Side-chain requirements of a minibinder against an Acaryochloris DUF2262 protein

The site considered here, on a DUF2262 domain-containing protein from Acaryochloris, posed a problem of mixed chemistry. An exposed strand offered backbone hydrogen bonds but was lined with acidic side chains, while the neighbouring loops presented aromatic rings among small polar residues. A binder had to cover the nonpolar surfaces while accommodating the charges between them.

The target sequence, possibly one domain of the protein, was: MDHDFLSEITRDGEDGIITIEYEGHTIDIRLISDGQPFGMALQLATEIIEQLPEYDVVAKNIIVNDLCDIYNNGWNEYDEVQADGSLKSVSHPPLTTTEFEQKFFLAGVNITGNTVVELFYDNSGLFWGHAVLVQSLNGSDFNTARAELLG

The starting minibinder was: MEDRDFYIRVNLDDPDGWVFLEDYEELEEFFRELFRAAGFTEEEIRNGATLESAYEYFPIDIRVPKR

The predicted pose of the binder on its target:
């Protein structure tokens, strides 16, 4: 397999960034050495990049399982503050799991050593500027990974 | 009054451009900073940076969570 992304690594001290095209946009894969040889993060990043669509599907399933009900039971309702200081109630209909999943777009990846993979997701404003993170502490094994709201 | 969280968005073209503010005092200070960045004087800001004037001068969206 041709690993063209290896010729585009930008180094930043012990760390690096690989920029790739994914689903019509560019994303950065940040490689964080964390006091280990750079090759360890590079090896894990290579594994993630080579199968990125498959990891994206796994991560989105985790996001749906952990966060869809949270959206439908809180973040889809709010008061809008009007210019005169009054409040206008807004309630958006619940999203199905399919509709919810379709709001998420992989925005970036952090790789730390050979142990941590972090996938960051844009969520189309569903969580009001909070980013969504799926984190594995076991390299490319997402069996215990969870989704979190950041911010 | 009631201690409310606020989310404000100034760039309406950015669906993730929200800023979290812990109470109304922070929201009022955010308005003052908007007017300051827009070039208003401290005197104009002190006397005129209100919720109503912020809506008049800026494309803003302000939400209060129900949860």
């Amino acid at each position: 397999m041709d690993h063209d992304f290896l010729s585009e690594i930008t180094r930043d001290g012990e760390d690096g960034i690989i920029t790739i095209e994914y689903e019509g946009h560019t994303i950065d894969i940040r490689l964080i050495s964390d006091g280990q040889p750079f090759g360890m993060a590079l090896q894990l990043a290579t594994e993630i990049i080579e199968q990125l669509p498959e990891y994206d599907v796994v991560a989105k399933n985790i996001i749906v399982n952990d966060l869809c009900d949270i959206y439908n039971n809180g973040w889809n309702e709010y008061d809008e503050v009007q210019a005169d200081g009054s409040l206008k109630s807004v309630s958006h209909p619940p999203l199905t799991t399919t509709e919810f999943e379709q709001k998420f777009f992989l925005a970036g990846v952090n790789i730390t050593g050979n142990t941590v993979v972090e996938l960051f997701y844009d969520n189309s404003g569903l969580f009001w500027g909070h980013a969504v993170l799926v984190q594995s502490l076991n390299g490319s094994d997402f069996n215990t990974a969870r989704a979190e709201l950041l911010g | 009054m009631e201690d409310r969280d606020f989310y404000i968005r100034v760039n309406l073209d950015d669906p993730d451009g929200w800023v979290f503010l812990e109470d109304y005092e922070e929201l009022e200070e955010f308005f003052r900073e908007l007017f300051r960045a827009a070039g208003f004087t401290e005197e104009e800001i002190r006397n005129g940076a209100t919720l109503e004037s912020a809506y008049e001068y800026f494309p803003i969206d302000i939400r209060v969570p129900k949860r």

All structures and outcomes were computed, and no binding was tested experimentally. Each variant was made from the best design so far, termed the template, and compared with it. Residues numbered up to 67 belong to the binder, and all those with higher numbers to the target.

1. D16N+L51K+E52Q altered a loop and the third helix. D16 had hydrogen-bonded to the backbone of target G125, close to the like-charged D122; L51 had rested on V81 and A83, and E52 had grazed A83. The mutations were predicted to destabilize the complex, and the template was kept. No reliable binding arrangement emerged. Placing a charged lysine against nonpolar V81 and A83 may have been costly, but the three effects could not be separated.

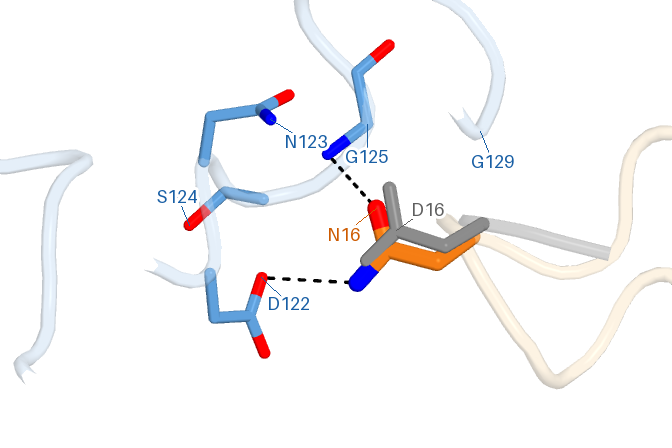
D16N near target D122, S124 and G125, with the old side chain in gray, the new one in orange and target residues in blue. These views use one predicted model apiece and draw its polar contacts as dashes; the text goes by what most predictions agree on, which may be fewer bonds.

2. Y7F removed the hydroxyl from a first-strand tyrosine that lay against target W128 and hydrogen-bonded to H130. Grafting it onto the template loosened the predicted grip, and it was not retained. Phenylalanine touched both W128 and H130 but lacked the hydrogen bond, suggesting that ring contact alone could not replace the polar interaction.

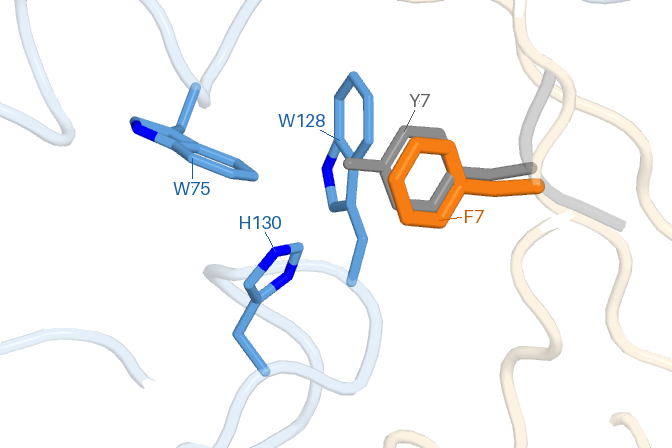
Y7F with target W75, W128 and H130.

3. D16E+L51N+I62V changed the aspartate beside target D122 and G125, the leucine on V81 and A83, and a third-strand isoleucine that met V81 through both backbone and side chain. The variant was classed as affinity-reducing in the prediction and was set aside. E16 hydrogen-bonded to the backbone of N123, S124 and G125 but remained near the negative D122. V62 preserved the contacts with V81, whereas N51 only brushed A83. Lost nonpolar coverage at position 51 was a plausible contributor.

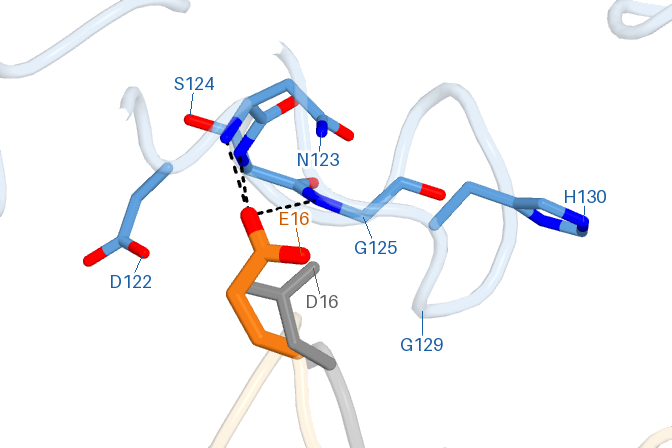
D16E beside target D122, N123, S124 and G125.

4. R4E reversed the charge of a loop residue that formed a salt bridge with target D79. The computed stability of the complex was essentially unchanged, and the template stayed as it was. E4 made no lasting contact with the target. The bridge therefore appeared dispensable, perhaps because binder K66 also paired with D79.

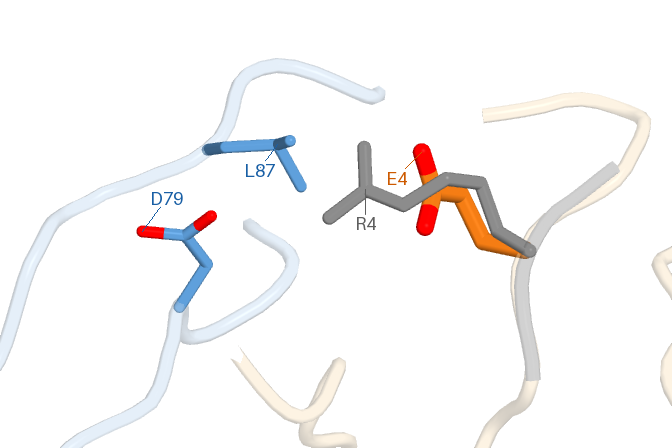
R4E with target D79 and L87.

5. D61E lengthened an acidic third-strand residue lying close to the likewise acidic target E80. Adding it improved the modelled grip, and this variant became the template. E61 still sat near E80 and gained no contact. The extra methylene might have let the carboxylate settle more comfortably, but the contacts did not account for the gain.

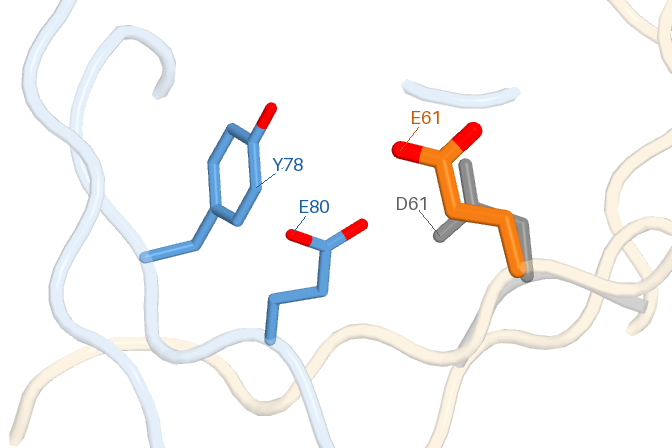
D61E with target Y78 and E80.

6. D16N+W18F+T41S combined three loop mutations. D16 had bonded to the target's G125 backbone beside D122, W18 had leaned on W128, and T41 had no persistent contact. The set was predicted to be affinity-enhancing, and all three were carried forward. N16 kept the G125 bond and added one to D122, F18 stayed on W128, and binder Y7 now also rested against H130. Exchanging a repelled carboxylate for an amide donor offered a likely explanation, although D16N was never tested alone and had also been present in variant 1.

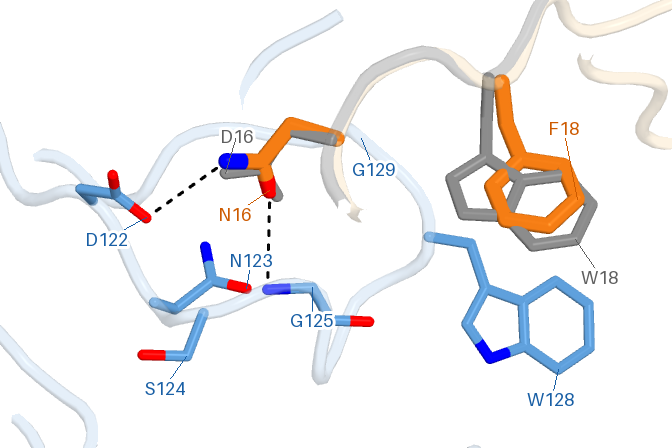
D16N and W18F with target D122, G125, W128 and G129.

7. M1L+D23S+Y55H changed two loop residues without steady target contacts and a third-helix tyrosine, which hydrogen-bonded to the backbone of target V81 and lay against Q82 and A83. The combination stabilized the modelled complex and became the new template. H55 reproduced those interactions with a smaller ring, while L1 and S23 stayed uninvolved. The contacts revealed no cause for the improvement, and no single mutation could be credited.

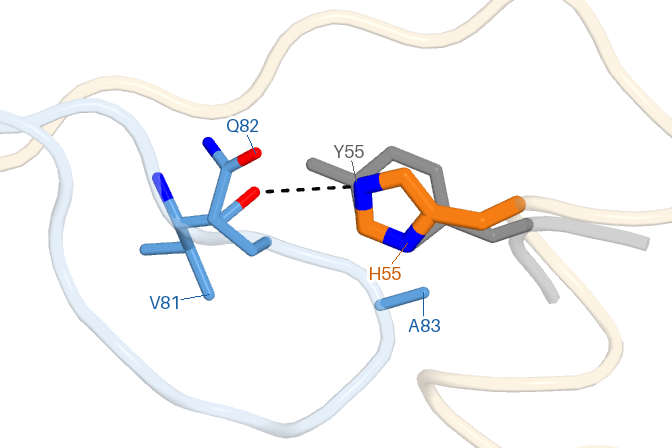
Y55H with target V81, Q82 and A83.

8. E61I put a branched hydrocarbon in place of the glutamate near target E80. Introducing it greatly loosened the predicted grip, so E61 was kept. Isoleucine made only glancing contact with E80. Removing the apparent repulsion had not helped, which suggested that the glutamate served a purpose not evident from its contacts.

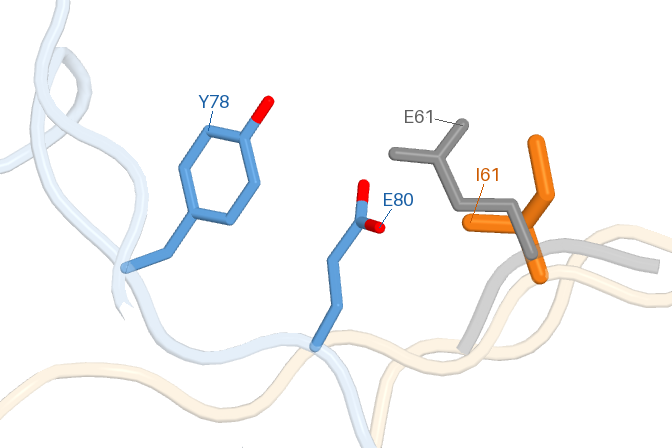
E61I with target Y78 and E80.

9. L51Y enlarged the helical leucine that covered target V81 and A83. The prediction classed it as strongly affinity-reducing, and it was discarded. Y51 hydrogen-bonded to the backbone of V81 and Q82 and touched V81, Q82, A83 and G85. However, binder H55 lost its contact with Q82, and Y7 no longer lay against H130. The bulkier ring may have gained its own contacts by shifting the rest of the binder.

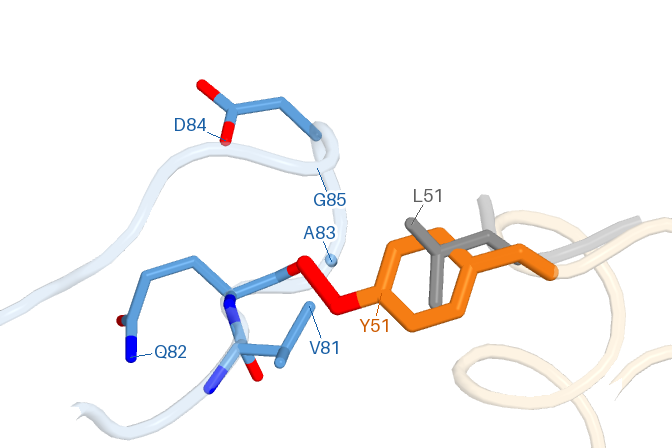
L51Y with target V81, Q82, A83 and G85.

10. H55M+R63M+K66W replaced three polar side chains. H55 had bonded to the target's V81 backbone, and third-strand R63 had bonded to Y78 while lying against Y78 and W128. K66, in the terminal loop, had run along E77, Y78 and D79, with a salt bridge to D79 and a hydrogen bond to S89. Marked destabilization was predicted, and the template was retained. Both methionines maintained packing but lost the hydrogen bonds. W66 bonded to D79 and the Y78 backbone, without the salt bridge or the S89 bond. Shedding two positive charges beside an acidic strand probably contributed.

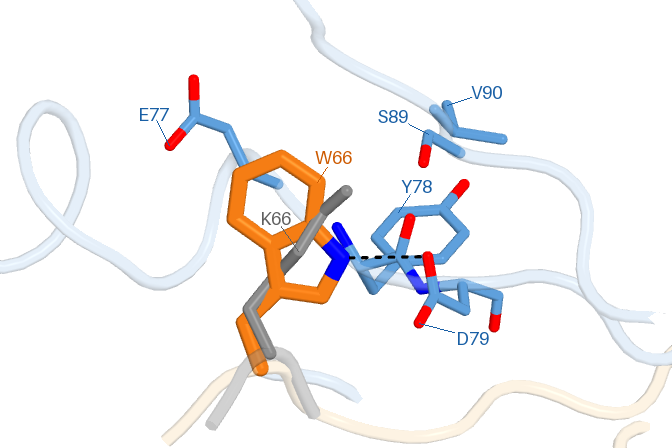
K66W with target E77, Y78, D79 and S89.

11. L51V+R63M+P65I altered the leucine on target V81 and A83, the arginine spanning Y78 and W128, and a loop proline resting on W128. Together they severely weakened the computed grip and were not adopted. The binder could not be placed with confidence. Shorter reach at 51, loss of the guanidinium at 63 and a less constrained backbone at 65 were all possible causes.

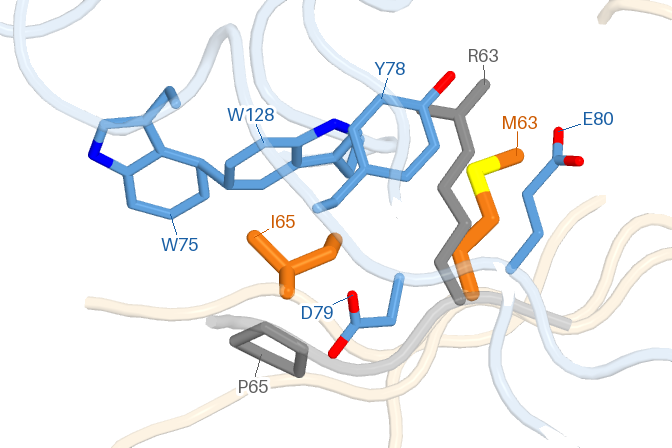
R63M and P65I with target Y78, D79 and W128.

12. F6A+N16Q+E61R truncated the first-strand phenylalanine on target V81, lengthened the asparagine bonded to D122 and G125, and reversed the charge beside E80. This variant was predicted to be strongly affinity-reducing and was dropped. Its position on the target was uncertain, so no new contacts could be assigned. Alanine would be expected to leave V81 less covered, although either other mutation might have mattered as much.

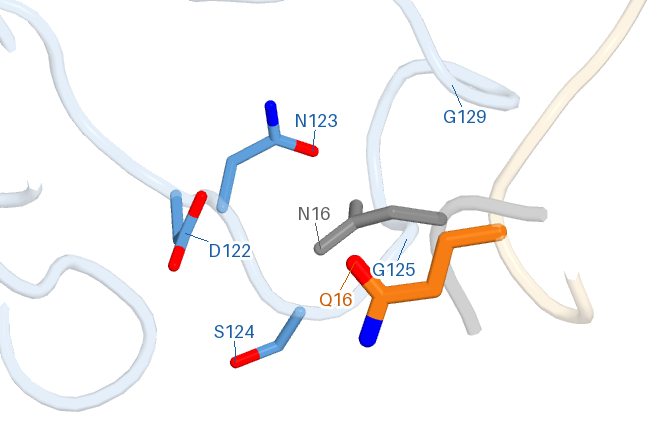
N16Q with target D122, S124 and G125.

13. Y7N+E52R+R63F changed the tyrosine against target W128 and H130, the glutamate at the fringe of A83, and the arginine on Y78 and W128. The calculation indicated a greatly destabilized complex, leaving the template in place. No dependable binding mode was found. Two of the mutations altered partners of W128, so disruption around that indole was a reasonable but unproven explanation.

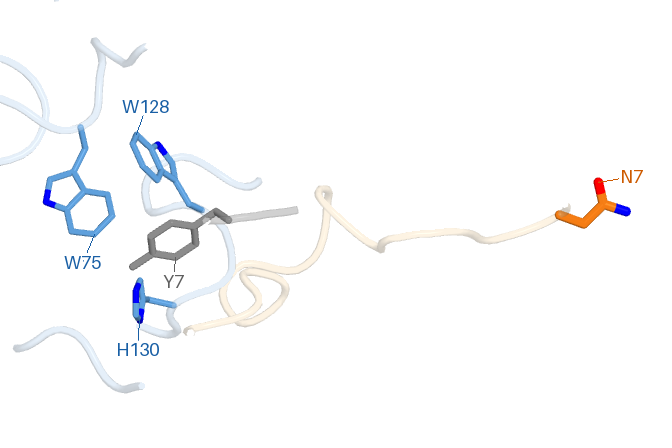
Y7N, with the variant laid onto the earlier design's pose, beside target W75, W128 and H130.

14. H55Y+R63M+K66V restored tyrosine where histidine bonded to target V81, and replaced the arginine bonded to Y78 and the lysine paired with D79 and S89. Grafted onto the template, these mutations sharply loosened the predicted grip and were rejected. Y55 kept the backbone bond, but M63 offered only packing, and V66 reached just E77 and Y78. Binder Y7 also ceased to rest against H130. As in variant 10, losing both basic residues and their polar interactions seemed the likeliest cause.

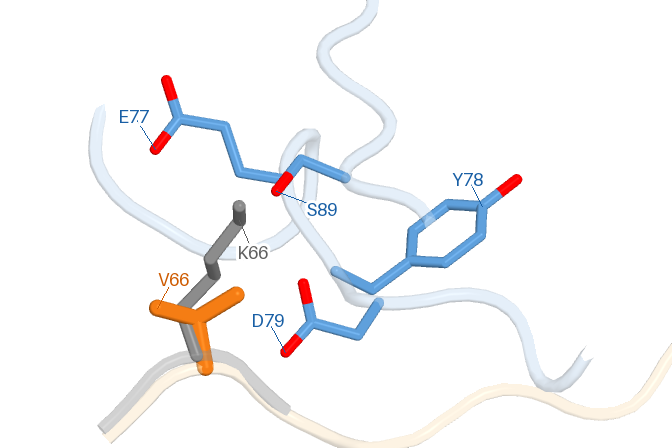
K66V with target E77, Y78, D79 and S89.

15. E61L substituted leucine for the glutamate next to target E80. It was classed as strongly affinity-reducing in the model and was not kept. Leucine did lie against E80, yet fared poorly, as isoleucine had. Closer nonpolar contact apparently could not replace whatever the acidic side chain supplied.

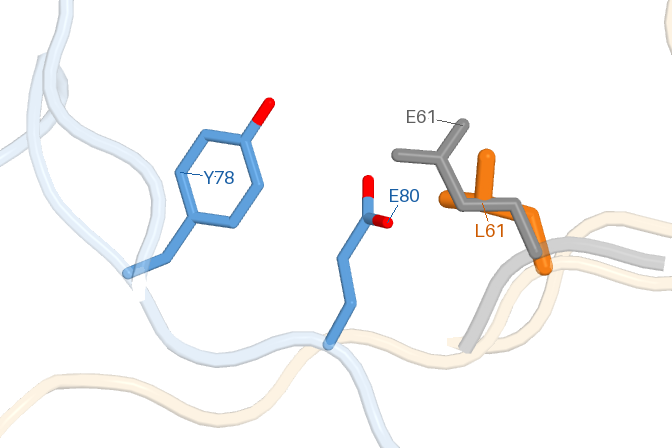
E61L with target Y78 and E80.

16. P15Q replaced a loop proline that rested on target S124. It was predicted to destabilize the complex substantially, and proline was retained. Q15 had no stable target contact, neighbouring N16 lost its bonds to D122 and G125, and Y7 lost its bond to H130. The rigid proline had probably held the loop in a shape that supported these interactions.

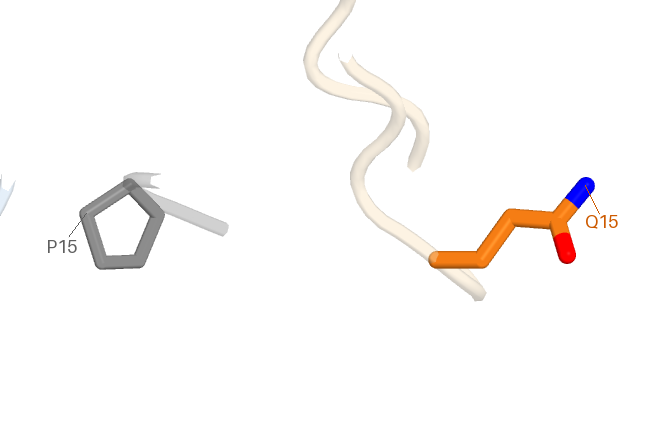
P15Q, with the old binder laid onto the new pose and no target residue near enough to be drawn.

17. Y7E exchanged the tyrosine that contacted target W128 and H130, and hydrogen-bonded to the latter, for glutamate. The modelled grip became much looser, and the template was unchanged. E7 still touched W128 and bonded to H130 but no longer packed against the histidine, while binder H55 lost contact with Q82. Taken with Y7F, this implied that the position needed both the ring and its hydroxyl.

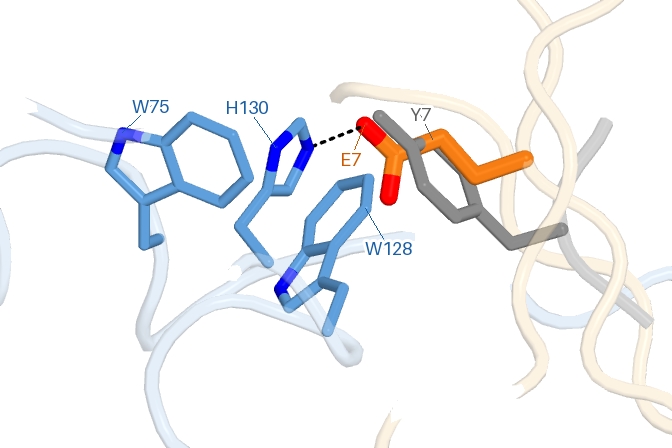
Y7E with target W75, W128 and H130.

18. E61K placed a positive charge where glutamate had faced target E80. The mutation was predicted to be strongly affinity-reducing and was not adopted. K61 formed a salt bridge with E80, but binder Y7 lost its hydrogen bond to H130. Since isoleucine and leucine had also done badly, the glutamate may have helped maintain the binder's own structure or orientation, although the contacts left this unresolved.

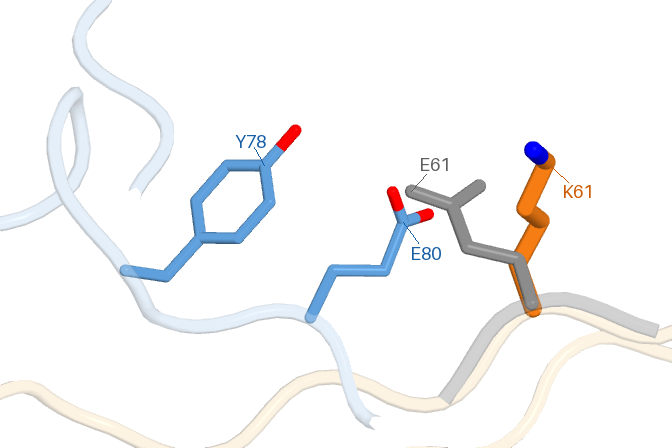
E61K with target Y78 and E80.

The best design overall was variant 7, which carried M1L+D16N+W18F+D23S+T41S+Y55H+D61E. It had a confidently modelled interface and was predicted to bind far better than the starting design.

Its sequence was: LEDRDFYIRVNLDDPNGFVFLESYEELEEFFRELFRAAGFSEEEIRNGATLESAHEYFPIEIRVPKR

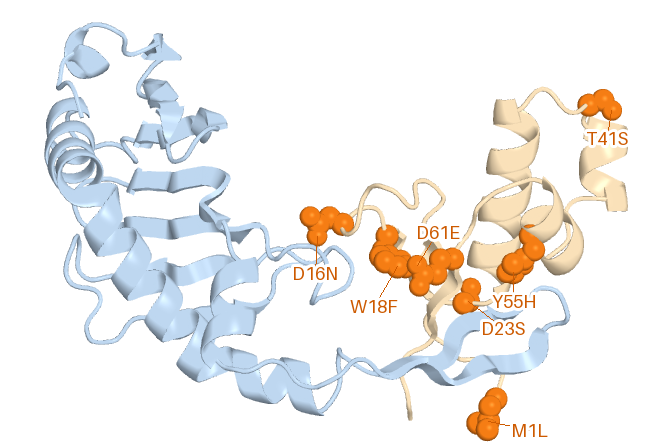
The whole final complex, with the target in pale blue, the binder in pale orange and side chains differing from the start as orange spheres.

The predictions favored a binder that paired its third strand with the target's, through backbone bonds from I62 to V81 and from V64 to D79. Around target V81 and A83, they favored nonpolar cover from F6, I62 and a medium-sized leucine at 51, with H55 bonding to the backbone. Target W128 was met by Y7, F18, R63 and P65, and position 7 appeared to need tyrosine's combination of ring and hydroxyl to engage H130. Near target D122 and G125, the preferred loop had proline at 15 followed by a neutral asparagine. Basic residues at 63 and 66 suited Y78 and D79, although their support, like that for N16, F18 and H55, came only from combined mutations. The charge at position 4 mattered little.

The predictions argued against tyrosine at 51, the replacements tried for Y7 and P15, and stripping the charges from 63 and 66 together. At 61 they favored glutamate over aspartate and strongly over hydrophobic residues or lysine, despite the nearby target E80. An added contact or salt bridge was not enough to earn a better prediction when interactions elsewhere in the interface were lost.